Designing an antibody Fv against toxin CcdB

Our target is the toxin CcdB from Sphingomonadales: MARLDVHRQPDGALVLDCQADILSGLNTRLVVPLLPPDEAPAVAADRLNPKFEIEGETVIMFTQFASAMPIRELGTPIVSLAKEHSAIMNALDMLLTGY

We start from this Fv, numbered sequentially along each chain, with H: and L: marking its heavy and light residues and target residues left unprefixed: VH: QVQLQQSGPRLVRPSQTLSLTCAISGDSLIKRYIGWSWIRQSPSRGLEWLGRTYYRGRWHNDYAVSVKSRITVNPDTSRNQFTLQLNSVTPEDTALYYCAREFAYGDFPMAEYWGQGTLVTVSS VL: QSALTQPASVSGSPGQSITISCTGTSSDLQGGNTFTWYQQHPDKAPKVLLYYNSYRYSGVSSRFSGSKSGNTASLTISGLQAEDQADYHCSSVLSGLKLVFGGGTKLTVL

The two are predicted to dock like this:
């Protein structure tokens, strides 16, 4: 369990763990859903909703759907998006501050 | 591109069952976060959500309280369509009927795609 | 069964800004209500303008903006244009994930 790990939930949905590693003692993680384009509403904002490739599939980070998730519900880690740090932090900054 | 095409009779007699079909192209009935609903519109009541069907391990339904005793929404995966059945209709069921594809994450559905509408008149 | 109250009509002149309100009045509305706004031109199906109170749907002009305070959502249209003349519907969610619509607001551009 590490920040910017992608987890697959039991129903096949993907979530991005956005919580700092120093806060791993909490019972919950701040997660953001990663939605395939055909399962997501069409969006106008590129910065808030960056796209990534995961296992050959395009997904959209729906930052506005950020939520707390109990650690036991995260599911299996499948890949890290640490290399996408700048795009992810930019999206979170937009959500939290508007800048 | 997702498209919803409606079909069904435009005139129904009182006490009969109103049946409408919504055929889907560019999409599949079984999708995460997606529901399939019927919404009607009349001058007296505006837009009125009737109910939905959606798949989560099995097919589920949610229905508006006002029609719950009379409504059924059914998927047909083999034809990639879903249907409305509204039993025991009265002239107050006269309305423009829409099918819709809903998106929901968490507990907040919205009707994203709409069919073209079918005006149904209930009269003798 | 309107658990959402909208003004029946509003009007404005080209170039003005107008605001349409939508107030939740039913205890059956889910806590932390989210609102969706639809635009409907005559003889057309509604189209999504804003979802989750303030997020613009793809292709919607930045002249459309939304906000929420308590149980009241607001749709603001700035730089009013003739083609904005339409019906505007708000919607929200009742207990049990049931959608509900406001009565609609007819916008006239004078």
């Amino acid at each position: 369990m590490a920040r910017l790990d992608v987890h697959r939930q039991p129903d096949g949905a993907l979530v991005l763990d956005c919580q700092a590693d120093i806060l791993s003692g909490l019972n919950t993680r701040l997660v953001v859903p990663l939605l395939p384009p055909d399962e997501a509403p069409a969006v106008a904002a590129d910065r808030l909703n960056p796209k990534f490739e995961i296992e050959g599939e395009t997904v959209i980070m729906f930052t506005q759907f950020a939520s707390a998730m109990p650690i036991r519900e995260l599911g299996t880690p499948i890949v890290s998006l640490a290399k996408e740090h700048s795009a992810i932090m930019n999206a979170l900054d937009m959500l939290l501050t508007g800048y | 591109q997702v498209q919803l095409q409606q079909s069904g009779p435009r005139l129904v007699r009182p006490s009969q069952t109103l049946s409408l079909t919504c055929a889907i192209s560019g999409d599949s009935l079984i999708k995460r976060y997606i529901g399939w609903s019927w919404i009607r519109q009349s001058p007296s009541r505006g837009l009125e959500w009737l109910g939905r069907t959606y798949y989560r391990g099995r097919w589920h339904n949610d229905y508006a309280v006002s029609v719950k005793s009379r409504i059924t929404v059914n998927p047909d995966t083999s034809r990639n369509q879903f249907t409305l059945q509204l039993n025991s209709v009265t002239p107050e069921d006269t309305a423009l009927y829409y099918c819709a594809r809903e998106f929901a994450y968490g507990d907040f559905p919205m009707a994203e795609y709409w069919g073209q509408g079918t005006l149904v008149t209930v009269s003798s | 069964q309107s658990a959402l109250t909208q003004p029946a009509s509003v009007s404005g002149s080209p170039g003005q800004s107008i605001t349409i309100s939508c107030t939740g009045t039913s205890s059956d509305l889910q806590g932390g209500n989210t609102f969706t706004w639809y635009q409907q031109h005559p003889d057309k199906a509604p189209k999504v303008l804003l979802y989750y109170n303030s997020y613009r749907y793809s292709g919607v002009s930045s002249r459309f903006s939304g906000s929420k305070s308590g149980n009241t959502a607001s749709l603001t249209i700035s730089g009013l244009q003739a083609e904005d003349q339409a019906d505007y519907h708000c919607s929200s969610v009742l207990s049990g994930l049931k959608l509900v619509f406001g009565g609609g607001t007819k916008l006239t551009v004078l």

Every structure and every change in binding here is computed, not measured.

We begin with H:Tyr33Thr, H:Tyr105Phe and L:Tyr57Met, a variant we drop because it is predicted to bind far worse. The original tyrosines cover nonpolar target residues: H:Tyr33 lies against Leu35, H:Tyr105 against Pro33 and Phe65, and L:Tyr57 against Ala42. Losing ring surface may hurt, but the new complex is too uncertain to tell us.

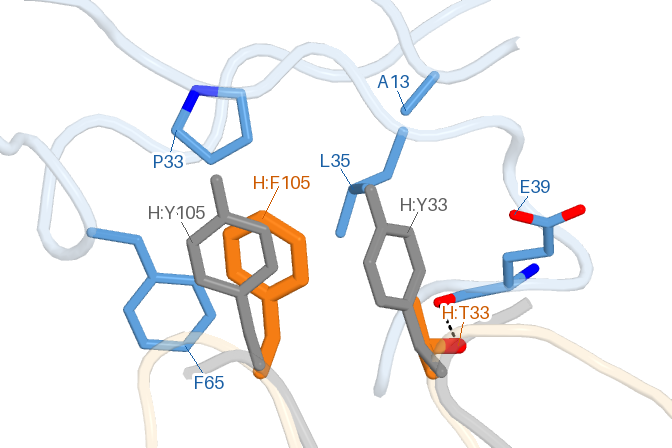
H:Tyr105Phe and H:Tyr33Thr, with old side chains gray, new ones orange, and target residues, including Pro33, Leu35 and Phe65, blue. In every panel, a dashed line is a polar contact in that particular model; the text follows the consensus of the predictions, so the two can differ.

What L:Tyr51Asn, L:Arg56Lys and L:Ser58Arg do to predicted binding is weaken it sharply. Beforehand, the framework residue L:Tyr51 rests on Pro41, L:Arg56 grazes Ala44, and L:Ser58 sits against Ala42 and Val43. A long, charged arginine may suit that nonpolar stretch poorly, though we have no reliable placement of the variant to check.

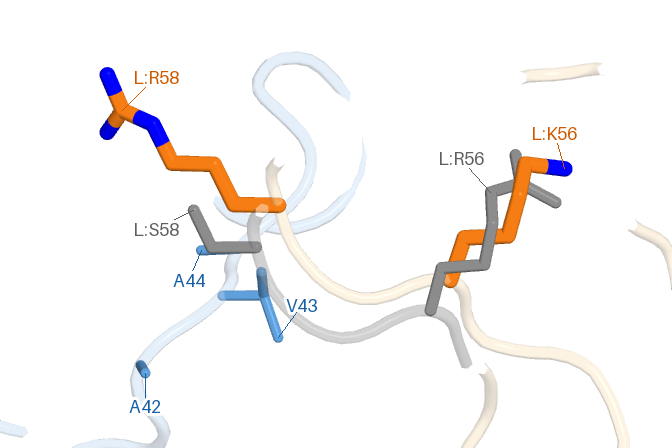
L:Ser58Arg and L:Arg56Lys beside target Ala42, Val43 and Ala44.

For the design with H:Tyr33Asn, L:Tyr55Lys and L:Tyr57Asp, we'd expect binding to be much weaker than the running best's. The rings that meet Leu35, Leu48, Gln64 and Ala42 give way to polar or charged groups, which are costly to bury. That is a plausible cause, but the new contacts are unresolved.

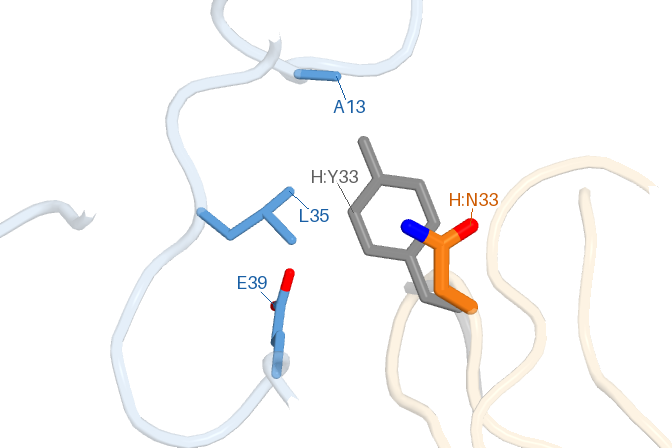
H:Tyr33Asn, laid onto the earlier design's pose, near target Ala13, Leu35 and Glu39.

With H:Tyr33Leu, H:Met110Trp and H:Glu112Leu, the predicted affinity falls steeply. In CDR-H3, H:Met110 and H:Glu112 both touch Pro41, and the glutamate hydrogen-bonds to the backbone of Ala42. A leucine side chain cannot make that bond, and tryptophan needs more room than methionine. Without a dependable structure, we cannot separate these effects from the loss of the ring on Leu35.

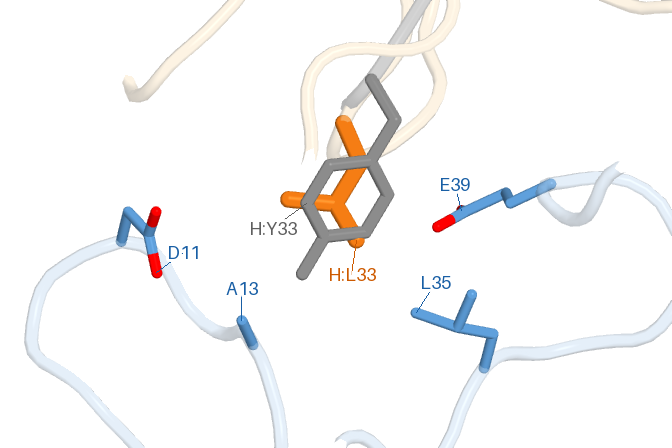
H:Tyr33Leu among target Asp11, Ala13, Leu35 and Glu39.

The H:Tyr105Ala and L:Tyr52Ile variant is one to drop, with far worse computed binding. Both tyrosines lean on target Phe65, one from each chain, and H:Tyr105 also reaches Pro33. The variant finds no clear binding position, perhaps because Phe65 loses these aromatic partners.

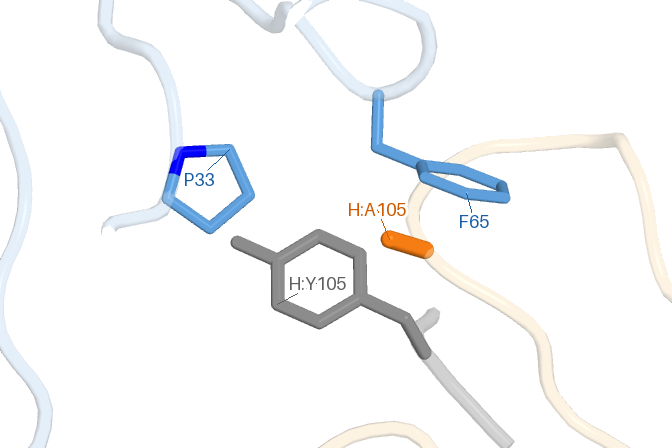
H:Tyr105Ala facing target Pro33 and Phe65.

What H:Leu29Met and H:His60Asn do to modelled binding is strengthen it, and this becomes the running best. Neither position, in CDR-H1 and CDR-H2 respectively, keeps a steady hold on the target before or after. The change shows up around Glu39: H:Lys31 now touches it, and the backbones of H:Arg32 and H:Tyr33 hydrogen-bond to it, while the H:Arg32 salt bridge goes. The replacements may help indirectly, by resettling CDR-H1.

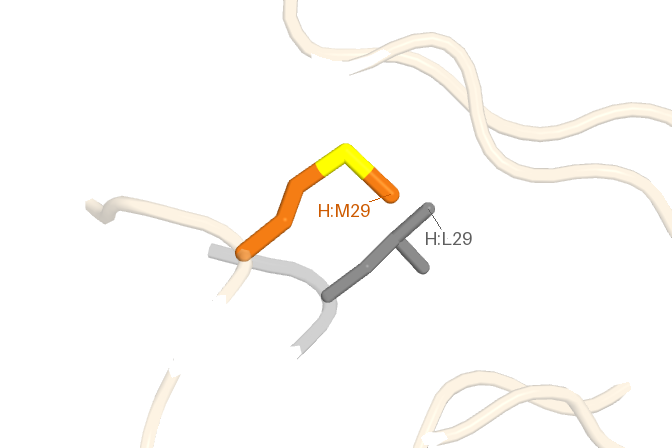
H:Leu29Met, with no target residue close enough to draw.

For H:Glu112Asn, L:Leu29Val and L:Gln30Gly, we'd expect stronger binding than the running best's, so all three carry forward. The shorter asparagine loses the bond to Ala42 and only brushes Pro41, and the two CDR-L1 positions stay off the interface. Elsewhere, L:Tyr57 picks up Pro41 and H:Tyr105 lets go of Leu35. These contacts don't readily explain the gain.

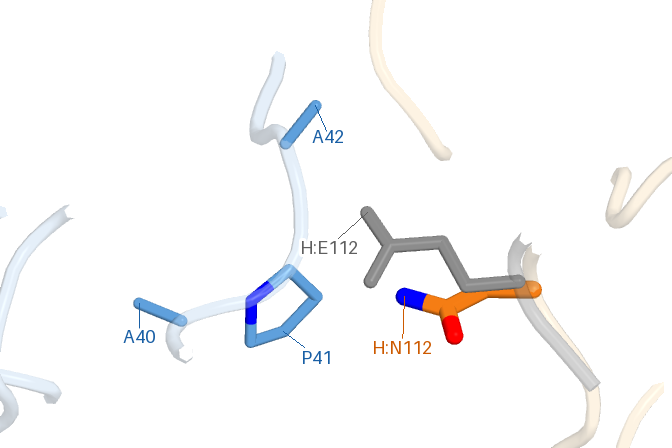
H:Glu112Asn beside target Ala40, Pro41 and Ala42.

With H:Met110Phe and H:Asn112Glu, the computed affinity falls a long way, and we keep neither. Next to Pro41, a flexible methionine becomes a rigid ring and the lightly touching asparagine returns to glutamate. The resulting complex is too uncertain to show what goes amiss.

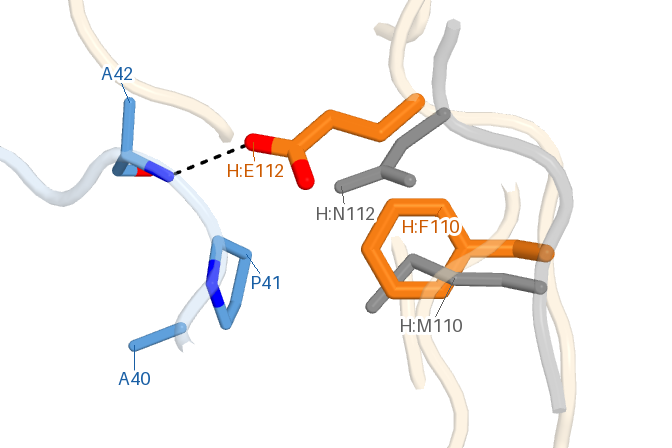
H:Asn112Glu and H:Met110Phe near target Ala40, Pro41 and Ala42.

The H:Asn112Glu and L:Asn53Ala variant is a keeper, predicted to bind better. Glutamate regains its contact with Pro41 and its bond to the Ala42 backbone. The L:Asn53Ala site, in CDR-L2, has no lasting contact either way. Meanwhile H:Phe108 meets Phe65 and L:Tyr51 meets Phe62, though H:Phe103 leaves Glu39 and Ala40, and L:Tyr57 leaves Pro41. The same glutamate appears in the previous design, so its company seems to matter.

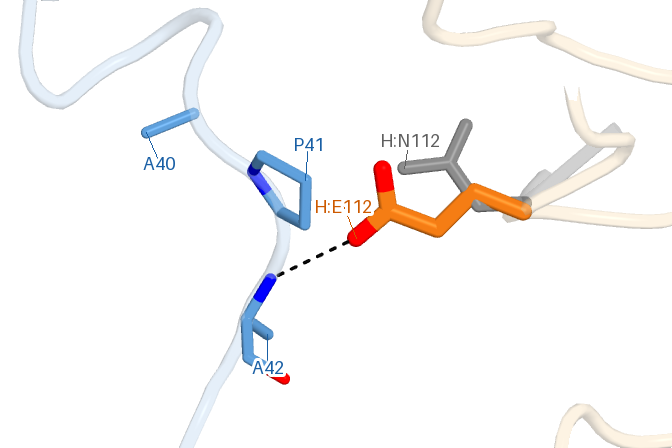
H:Asn112Glu alongside target Ala40, Pro41 and Ala42.

What H:Asp107Glu and H:Met110Phe do to predicted binding is weaken it greatly. Phenylalanine touches Pro41 as methionine does, and neither acid at H:107 engages the target. But H:Arg32 and H:Tyr33 lose their backbone bonds to Glu39, and H:Tyr33 loses Pro36. Gains such as the returning H:Arg32 salt bridge apparently fail to compensate.

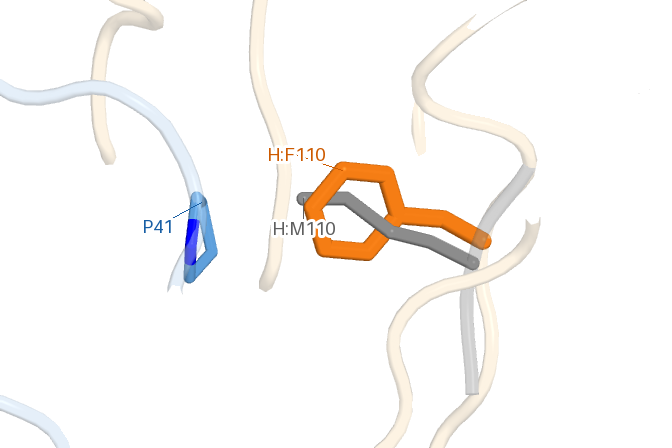
H:Met110Phe next to target Pro41.

For H:Pro109Val and H:Met110Phe, we'd expect binding to be stronger than the running best's, and both stay. The ring takes over the contact with Pro41, while H:109 remains clear of the target, so the contacts offer no explanation. Proline restricts the backbone, and removing it may let CDR-H3 accommodate a phenylalanine that fares poorly in the earlier pairings.

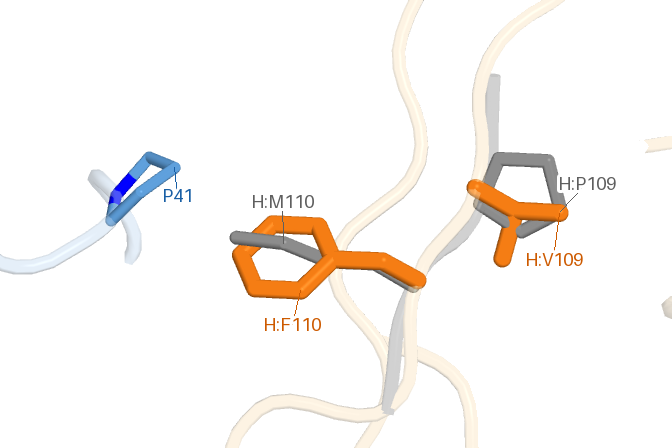
H:Met110Phe and H:Pro109Val near target Pro41.

With H:Arg32Phe and H:Phe103Val, the modelled affinity falls sharply. H:Arg32 lies along Asp11, Gly12 and Ala13 and hydrogen-bonds to the Asp11 backbone, while H:Phe103 spans Leu35, Glu39, Pro41 and Phe65. A phenyl ring cannot donate that bond, and valine is probably too short for that span, though the variant cannot be placed with confidence.

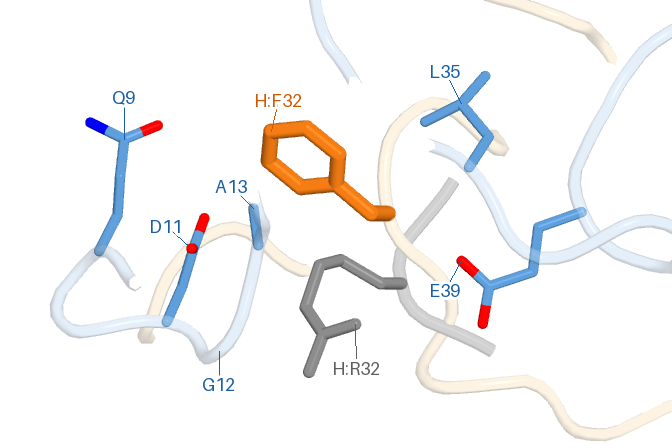
H:Arg32Phe among target residues including Asp11, Gly12, Ala13 and Glu39.

The H:Tyr105Val and L:Arg56Ile variant goes too, as it is predicted to bind worse. Valine still reaches Pro33 and Phe65, but presumably covers them less fully than a ring. Isoleucine also gives up the arginine's faint contact with Ala44, so either replacement could be responsible.

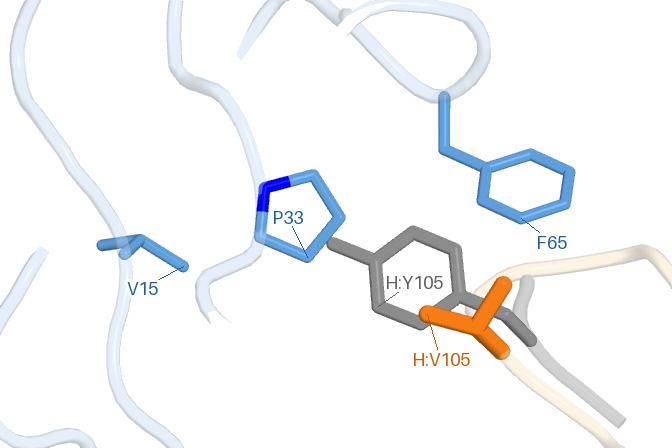
H:Tyr105Val facing target Val15, Pro33 and Phe65.

What H:Lys31Asp, H:Ile34Tyr and L:Ser58Leu do to computed binding is weaken it severely. Aspartate forfeits the lysine's salt bridge with Asp38 and puts a negative charge near Glu39, a likely repulsion. The new tyrosine bonds to the Asp38 backbone, but the CDR-H1 backbone bonds to Glu39 disappear. Leucine spreads over Ala42, Val43 and Ala44 while losing the serine's backbone bond with Ala42.

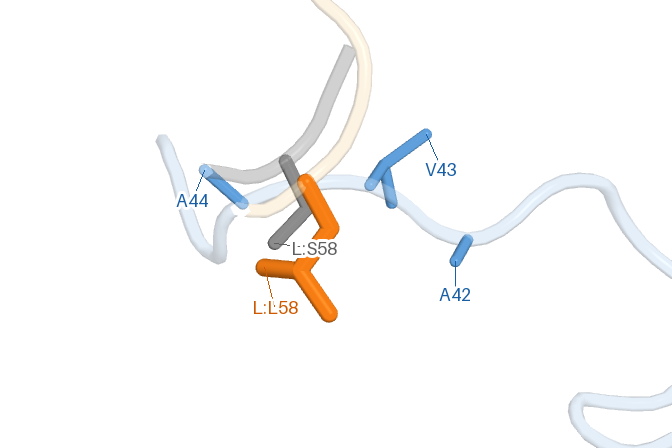
L:Ser58Leu beside target Ala42, Val43 and Ala44.

For H:Phe110Ile and L:Tyr51Trp, we'd expect binding on par with the running best's, and we carry neither forward. Isoleucine loses hold of Pro41. Tryptophan gives up the tyrosine's hydrogen bond to Gln64, but its larger ring covers Val43, Phe62, Gln64 and Phe65. The gains and losses may simply cancel.

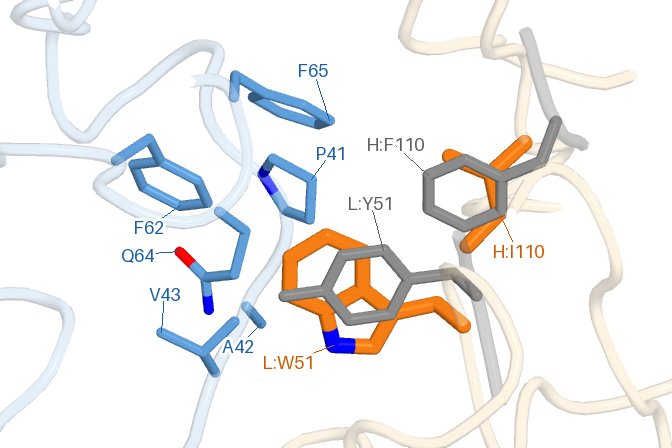
L:Tyr51Trp and H:Phe110Ile with target residues including Pro41, Val43, Phe62, Gln64 and Phe65.

With H:Tyr33Gln and H:Phe108Glu, the predicted affinity falls far. The tyrosine lies across Leu35, Pro36 and Glu39, and the phenylalanine meets Phe65. We get no trustworthy view of the new contacts, but an amide and an acid are probably poor substitutes on such largely nonpolar surfaces.

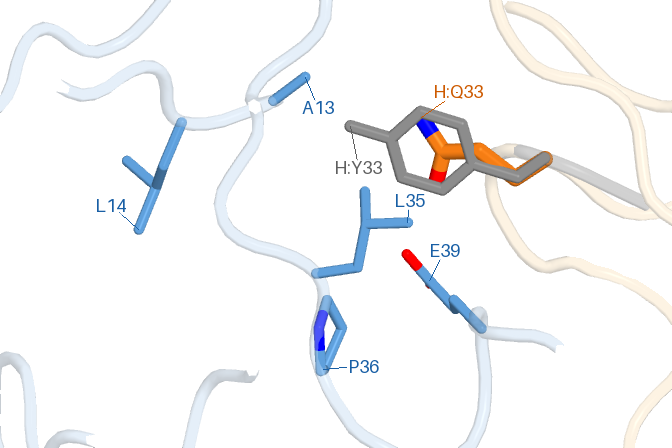
H:Tyr33Gln near target residues including Leu35, Pro36 and Glu39.

The H:Lys31Leu and H:Arg101Lys variant is a drop, expected to bind worse. Leucine stays against Glu39 but cannot form the salt bridge with Asp38. In CDR-H3, lysine keeps the arginine's charge yet only skims Asp38, losing the hydrogen bond to its backbone. Both replacements loosen the hold on Asp38, which plausibly explains the result.

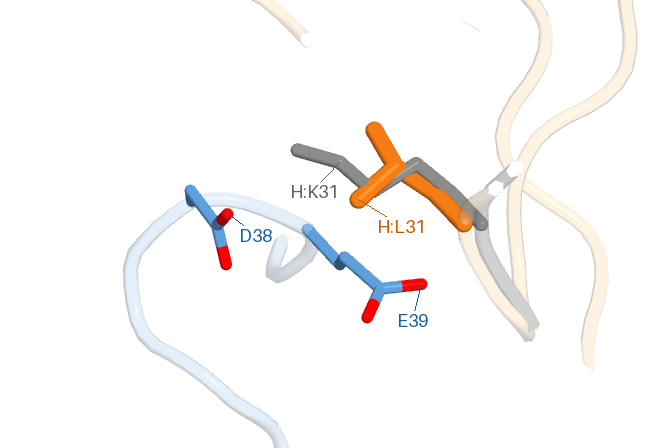
H:Lys31Leu beside target Asp38 and Glu39.

Our best design overall therefore carries H:Leu29Met, H:His60Asn, H:Pro109Val, H:Met110Phe, L:Leu29Val, L:Gln30Gly and L:Asn53Ala, with H:Glu112 restored. It has a confidently modelled interface and is predicted to bind far better than the start: VH: QVQLQQSGPRLVRPSQTLSLTCAISGDSMIKRYIGWSWIRQSPSRGLEWLGRTYYRGRWNNDYAVSVKSRITVNPDTSRNQFTLQLNSVTPEDTALYYCAREFAYGDFVFAEYWGQGTLVTVSS VL: QSALTQPASVSGSPGQSITISCTGTSSDVGGGNTFTWYQQHPDKAPKVLLYYASYRYSGVSSRFSGSKSGNTASLTISGLQAEDQADYHCSSVLSGLKLVFGGGTKLTVL

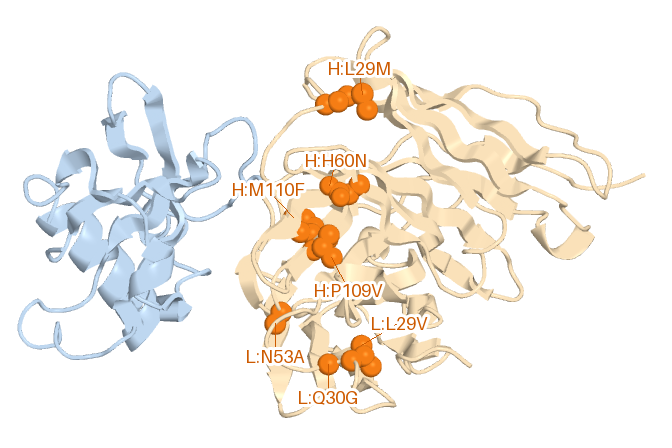
The whole final complex, with the target pale blue, the binder pale orange, and side chains that differ from the start as orange spheres.

So what does CcdB want from a binder? Since the replacements come in groups, our reading of each position is an inference. The predictions favor aromatic rings over its nonpolar surface: H:Tyr33 and H:Phe103 at Leu35; H:Phe103, H:Tyr105, H:Phe108 and L:Tyr52 around Phe65; and L:Tyr51, L:Tyr55 and L:Tyr57 at Phe62, Leu48 and Ala42. At Pro41, H:Phe110 features in a gain only alongside H:Val109.

On the polar side, they favor H:Lys31 and H:Arg101 at Asp38, H:Arg32 at Asp11, the CDR-H1 backbone bonded to Glu39, and H:Glu112 and a small L:Ser58 at the Ala42 backbone. They also favor exploring loop positions outside the interface, which figure in every improvement. What they disfavor is trading the contact rings for small or polar side chains, putting negative charge near Asp38 and Glu39, and disturbing the backbone bonds to Glu39.